An antibody Fv modelled against a head vertex assembly chaperone

The surface of the head vertex assembly chaperone covered by the binder took in one side of a helix, several strands and the loops around them, and it mixed aromatic side chains with polar and charged ones. The binder was an antibody Fv, with residues numbered sequentially along each chain. Binder positions are marked VH or VL, and all other residues belong to the target.

Target sequence, possibly a single domain of the protein: MVMKSSEIHKKITEKREALIQNALNFVYEYLLKKTNDYNVTVSIPNEIIPSEIRSELVERLVKDGYGVSWSKSNDMYSSYSRLVVVINE

Starting Fv: VH: EVQLVQSGAEVKKPGESLKISCKGSGYTFTYYLIGWVRQMPGEGLEWLGIISPAESKTKYSPSFQGQVTISVDKSINTAYLHWSSLKASDTAMYFCARGELEADPNSVDVVWFDPWGQGTLVTVSS VL: EIQMTQSPSTLSASVGDRVTITCRASQSISKSLAWYQQKPGKAPKLLIYKASTLESGVPSRFSASGSGTEFTLTISGLQPDDFATYYCQQSSGSPIAFGQGTKVEIK

Modelled complex:
């Protein structure tokens, strides 16, 4: 079976977009459950945010009006990354 | 509806192996922790350990380190508790529970368990 | 390891009473504390998380407070459904630990 370069490129792009969308949905669902203030620390499983999408995830959240920064992980729960999200008006 | 359904009661002899299961449904399995808790007859709750299904990362209570193995199969949303060689002192009720983590950069992280499985009674006797 | 001590171990009360259960930690756990109710032969049920936040569907007669090392669970106007054993649980440090339990009995 032969796959053209453009076909492989399309499949990689679609996979990356699916990963980013999954991570965004996790963040949005988390924020909606925990809306007891406008500064929320989101605990994201590391598997949801592989290194190749972390910068783009932040970029999309910032573009959507959120303040976003990473904070230090807790050694006890180190399988999670901590994303600080500020919800603006 | 979020549910954890555990495998049925077990009657075993000392030295036998055993693997009990905890299947999650109604939520995204890899987004939450799974904890295992033991309750010996007539006694309180003891935490055995916790697993992050996303990375299969575990933390064990020192009291149980090396005595049991906690694992997951993400493809079927199932966590396991495994003994390679049961002892009579392993006779107890075993619960799994879904752990929710809330992190806060200014305070200490919090984990609470909701929901719990219905429990699996393990009886080990000669 | 963080030790969790509940008091009293057993409490006799009547329907309508106000009961208070105390949980003490051997070191500060901030607000990393949850409360559970357990009836014989059943799994524990979450009542309170983050020291004072009432879980959805839990009756408003349950309340809790505390931070650091001392925490309380209060039942105002005890009902027949409330006769059970109550556990606190810390998650500030490894291992996660439960208190030894407080049994609330009739009379």

All structures and binding effects here were computed, and none should be taken as an experimental result. Each mutant was built on the best design so far, called the template, and compared with it. The first template was the starting Fv, which could not be placed reliably on the target.

VH P53N, in CDR-H2, left the ranking essentially unchanged. It replaced a rigid proline with a more flexible, polar residue, but the binding mode stayed uncertain and offered no contacts to interpret. The template was kept.

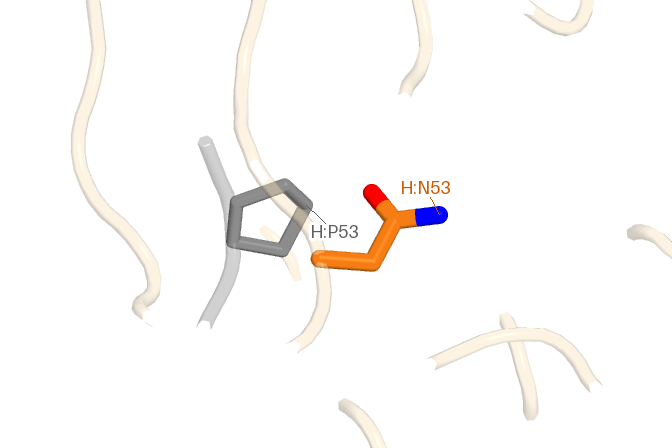
VH P53N, with no target residue near enough to draw; in the close-ups, old side chains are gray, new ones orange and target residues blue. Here and below, any dashes link polar atoms that lie close in one sampled model; a bond that most other predictions lack is treated as absent in the text.

VL S91L, in CDR-L3, underperformed in silico. A small hydroxyl side chain gave way to a larger hydrophobic one. With neither complex well defined, the reason was unclear, and serine stayed.

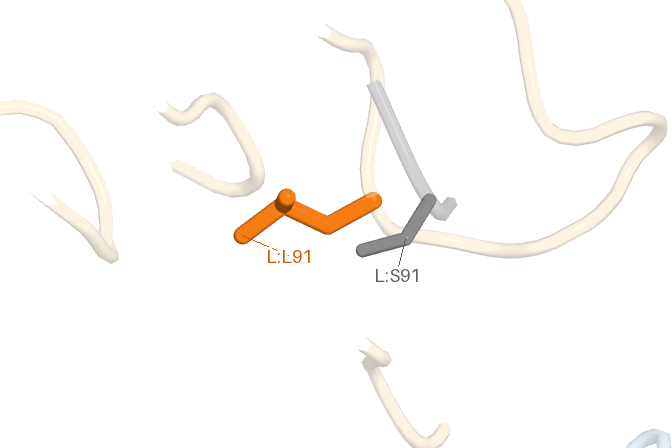
VL S91L, with the old binder overlaid on the new pose and no target residue in range.

VH L33Y, in CDR-H1, was computed to be unfavorable. Tyrosine added a ring and a hydroxyl, but the Fv still had no dependable placement from which to explain the decline. Leucine was retained.

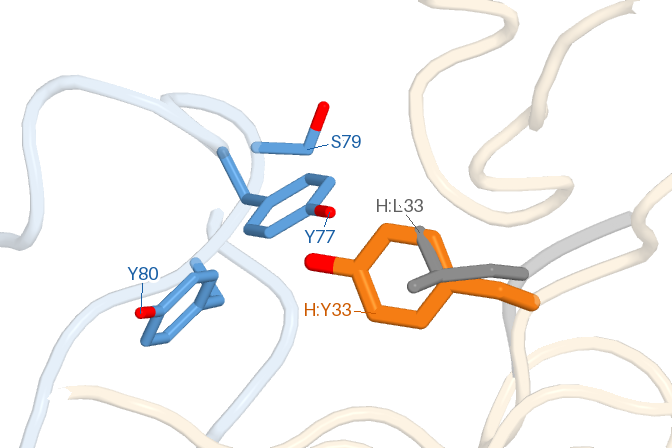
VH L33Y beside target Y77, S79 and Y80.

VH A103S, in CDR-H3, was predicted to strengthen binding. Where the alanine design had lacked a defined pose, this mutant settled onto the target strands. The serine lay against T41 and R82 and hydrogen-bonded to S43 and R82, with its backbone also bonding to S43. A small hydroxyl plausibly suited this polar patch by supplying hydrogen bonds with little added bulk. The mutant became the template.

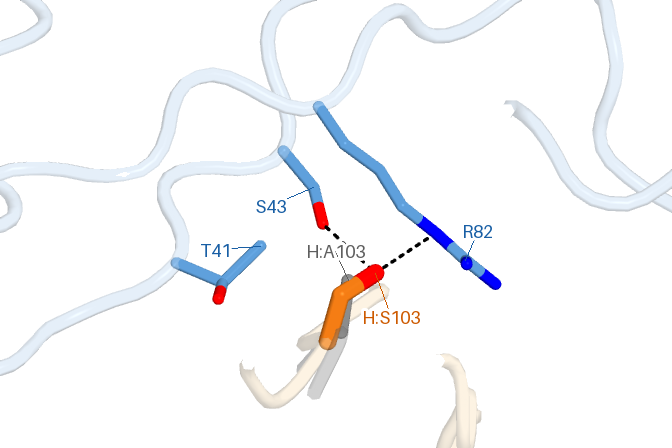
VH A103S with target T41, S43 and R82.

VL S94E, in CDR-L3, ranked far worse. The serine had rested against M76, and with glutamate the pose became unreliable. A longer, charged side chain was probably a poor neighbor for the nonpolar methionine. The substitution was dropped.

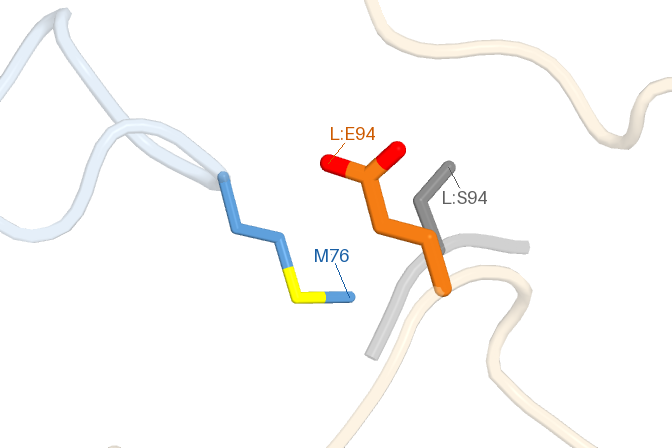
VL S94E next to target M76.

VH S107D and VH D109P, made together in CDR-H3, were predicted to boost binding. VH S107 had hydrogen-bonded to R82, whereas the aspartate only grazed S71 and S73. VH D109 had formed a salt bridge with R82, hydrogen-bonded to N74 and touched Y77; the proline kept just the Y77 contact. Elsewhere, VH W47 left M76, VH E102 lost its packing against K34, and VH S103 lost its backbone bond to S43. These losses did not explain the gain. Proline may have stiffened the loop while offering a nonpolar face to the tyrosine, but neither substitution was tested alone. Both entered the template.

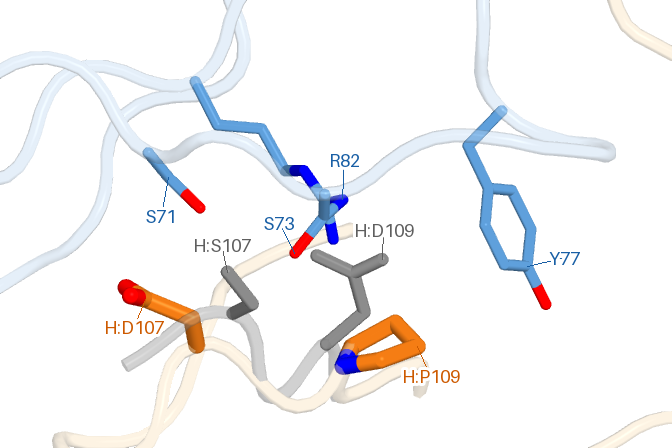
VH D109P and VH S107D with target S71, S73, Y77 and R82, the old binder overlaid on the new pose.

VH Y31R in CDR-H1, combined with VL Y49R in the framework, was predicted to weaken binding sharply. VH Y31 had lain against the hydrophobic group of F26, P45 and I48, and VL Y49 had hydrogen-bonded to D37. The double mutant had no trustworthy pose. A charge on that hydrophobic patch was a likely liability, though the two effects could not be separated. Both tyrosines stayed.

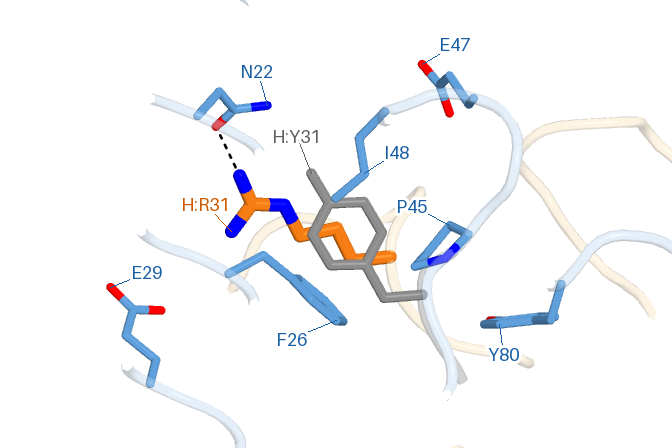
VH Y31R among target N22, F26, E29, P45, E47, I48 and Y80.

VH S52F in CDR-H2, paired with VH W112Y in CDR-H3, outperformed the template in silico. The serine's hydrogen bond to S79 was exchanged for phenylalanine packing against Y77 and Y80. The tryptophan had only brushed Y30 and K34, while the tyrosine hydrogen-bonded to K34. VH Y32 also gained contact with Y30, and VL S56 bonded to T35 and the K33 backbone, although VH K57 lost a bond to S78. Either the ring among tyrosines or the hydroxyl beside a lysine could have helped, and the pair was carried forward.

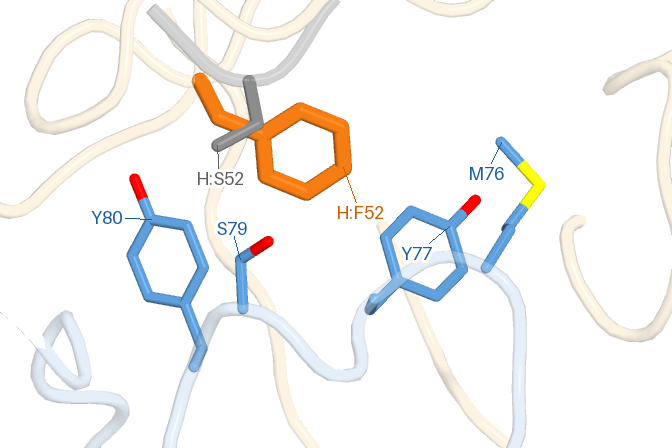
VH S52F with target M76, Y77, S79 and Y80.

VL T53F, in CDR-L2, was computed to be favorable. Both threonine and phenylalanine lay against D37, so the local contact explained little. Farther away, VH E100 gained a salt bridge to K33, VH E102 a hydrogen bond to Y30, and VH T30 a backbone bond to Y80. Meanwhile VH Y31 left I48, and bonds from VL K50 to N39 and from VL L54 to N36 disappeared. The larger nonpolar side chain may have helped by reseating the Fv. This mutant became the template.

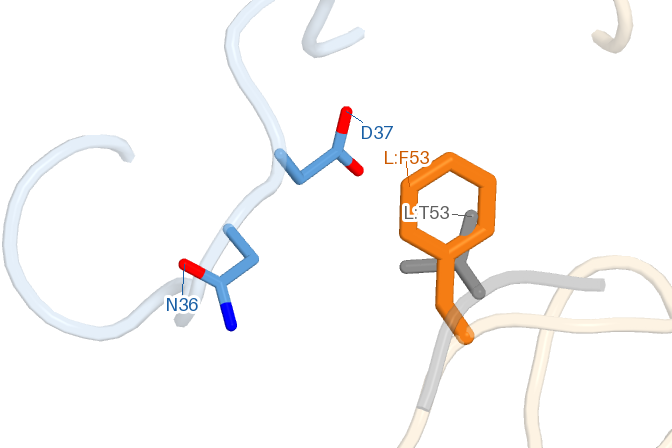
VL T53F beside target N36 and D37.

VH V108L in CDR-H3, together with VL S91V, was predicted to diminish binding greatly. The original residues had made only marginal contact, with R82 and Y77 respectively, yet the mutant could no longer be placed with confidence. Both substitutions added bulk and might have disturbed the loops, but the contacts did not identify a cause. Neither was kept.

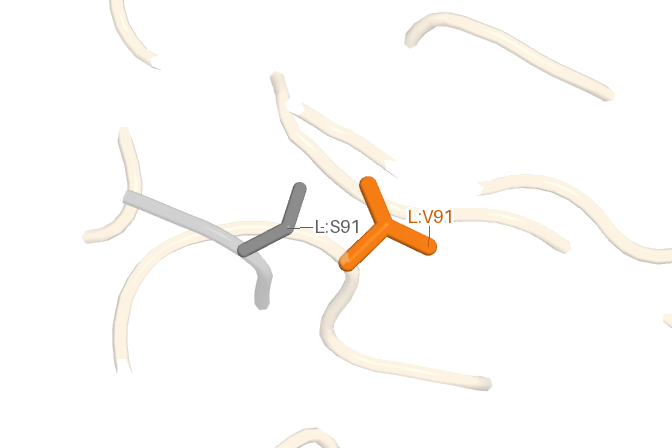
VL S91V, with no target residue close enough to show.

VH E102D, in CDR-H3, underperformed by a wide margin in silico. The glutamate had formed a salt bridge with K34, hydrogen-bonded to Y30 and the T41 backbone, packed against T41 and bonded through its own backbone to R82, despite the like charge of D37 nearby. Aspartate kept only the salt bridge. CDR-H1 contacts shifted too, with VH Y31 regaining I48 and VH Y32 leaving F26 and Y30. Since the charge was unchanged, the shorter side chain probably lacked the reach to link helix and strand. Glutamate remained.

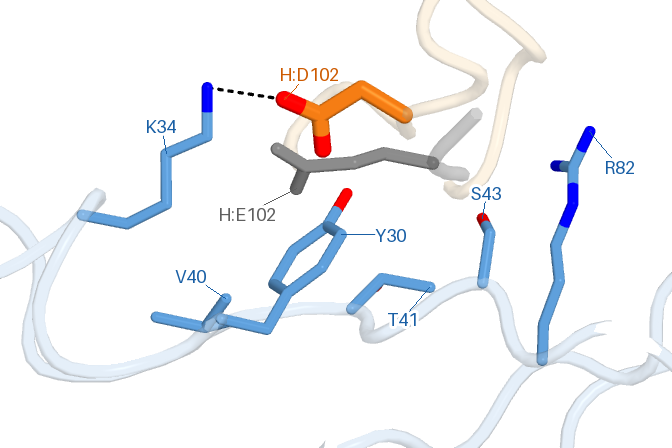
VH E102D with target Y30, K34, V40, T41, S43 and R82.

VH I50W, in CDR-H2, was computed to be strongly unfavorable. Isoleucine had touched M76, and tryptophan reached both M76 and Y77. Other contacts appeared, including VH F52 with S79, but VH L101 lost R82, VH E102 its bond to T41, and VH T30 its bond to Y80. The bulky ring may have gained local contact at the cost of displacing CDR-H3. The template was unchanged.

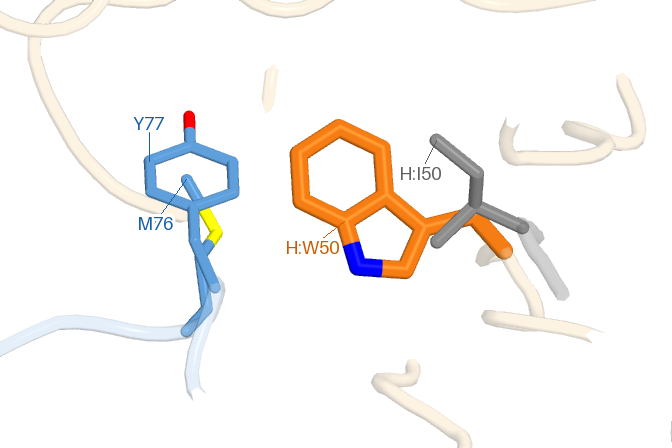
VH I50W against target M76 and Y77.

VL S91L, now made on the current template, ranked far worse. Serine had only skimmed Y77, and with leucine the pose was again undefined. All the mutants with a larger hydrophobic residue here had fallen behind, suggesting limited room or a structural role for the hydroxyl. Serine was retained.

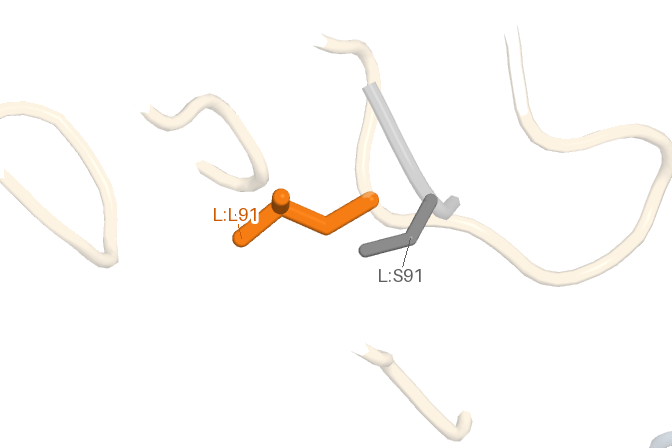
VL S91L, with the mutant overlaid on the earlier design's pose and no target residue in range.

VH Y31M with VH S103L was predicted to weaken binding substantially. Methionine kept the tyrosine's contact with F26 but lost P45. Leucine lay against T41 and R82 without the serine's hydrogen bonds to T41, S71 and R82. VH Y32 left Y30 and VH L33 left Y77, while the gains included a salt bridge from VH K74 to E47. Reduced aromatic coverage and lost hydrogen bonds were both plausible causes, and the pair was discarded.

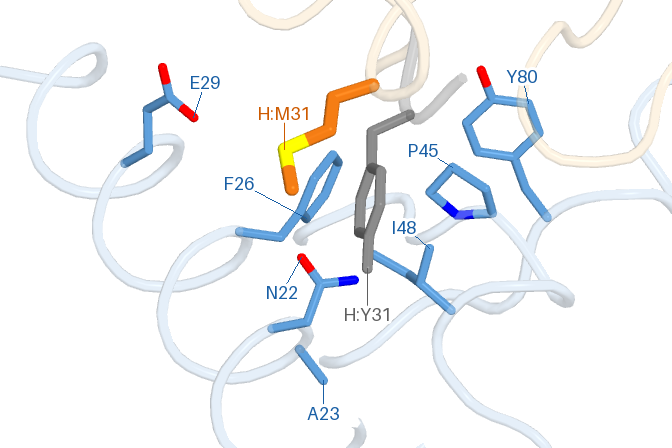
VH Y31M among target N22, A23, F26, E29, P45, I48 and Y80.

VL F53L was computed to be roughly neutral. Leucine touched D37 more lightly than phenylalanine had. VH Y32 gained a bond to K33 and VL L54 one to N36, while VH E100 lost packing against Y30 and VH E102 its bond to T41. An aromatic ring thus appeared unnecessary here, though the template kept it.

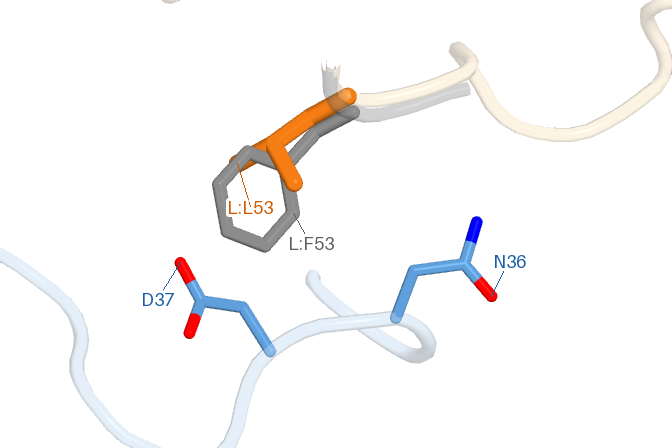
VL F53L beside target N36 and D37.

The best design overall carried VH S52F, A103S, S107D, D109P and W112Y, plus VL T53F. It ranked far better than the starting Fv and had a confidently predicted interface.

Final Fv: VH: EVQLVQSGAEVKKPGESLKISCKGSGYTFTYYLIGWVRQMPGEGLEWLGIIFPAESKTKYSPSFQGQVTISVDKSINTAYLHWSSLKASDTAMYFCARGELESDPNDVPVVYFDPWGQGTLVTVSS VL: EIQMTQSPSTLSASVGDRVTITCRASQSISKSLAWYQQKPGKAPKLLIYKASFLESGVPSRFSASGSGTEFTLTISGLQPDDFATYYCQQSSGSPIAFGQGTKVEIK

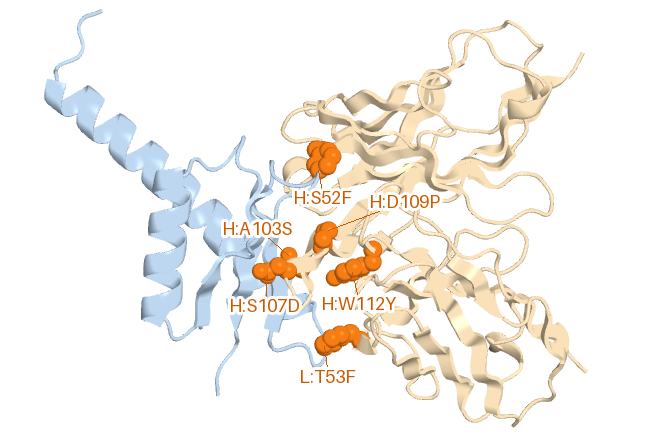
The final complex, with the target pale blue, the binder pale orange and side chains that differ from the start as orange spheres.

The predictions favored an interface centered on CDR-H3. VH E100 paired with K33 and K34, VH L101 packed among S43, Y77, Y80 and R82, and VH E102 needed glutamate's length to span Y30, K34 and T41. A small hydroxyl at VH 103 suited T41, S71 and R82. Favored only as members of pairs were VH D107 by S71 and K72, VH P109 by Y77, VH F52 against Y77 and Y80, and VH Y112 bonding to Y30 and K34. Around this core, the favored design kept tyrosine at VH 31 over F26 and P45, leucine at VH 33 by Y77 and Y80, and isoleucine at VH 50 by M76, while VL 53 accepted phenylalanine or leucine beside D37.

The predictions argued against a negative charge at VL 94 beside M76, a bulky ring at VH 50, a shorter acid at VH 102 and a larger hydrophobic residue at VL 91. Less certainly, because the evidence came from double mutants, they also disfavored replacing the tyrosines at VH 31 and VL 49 or placing leucine at VH 103 or VH 108.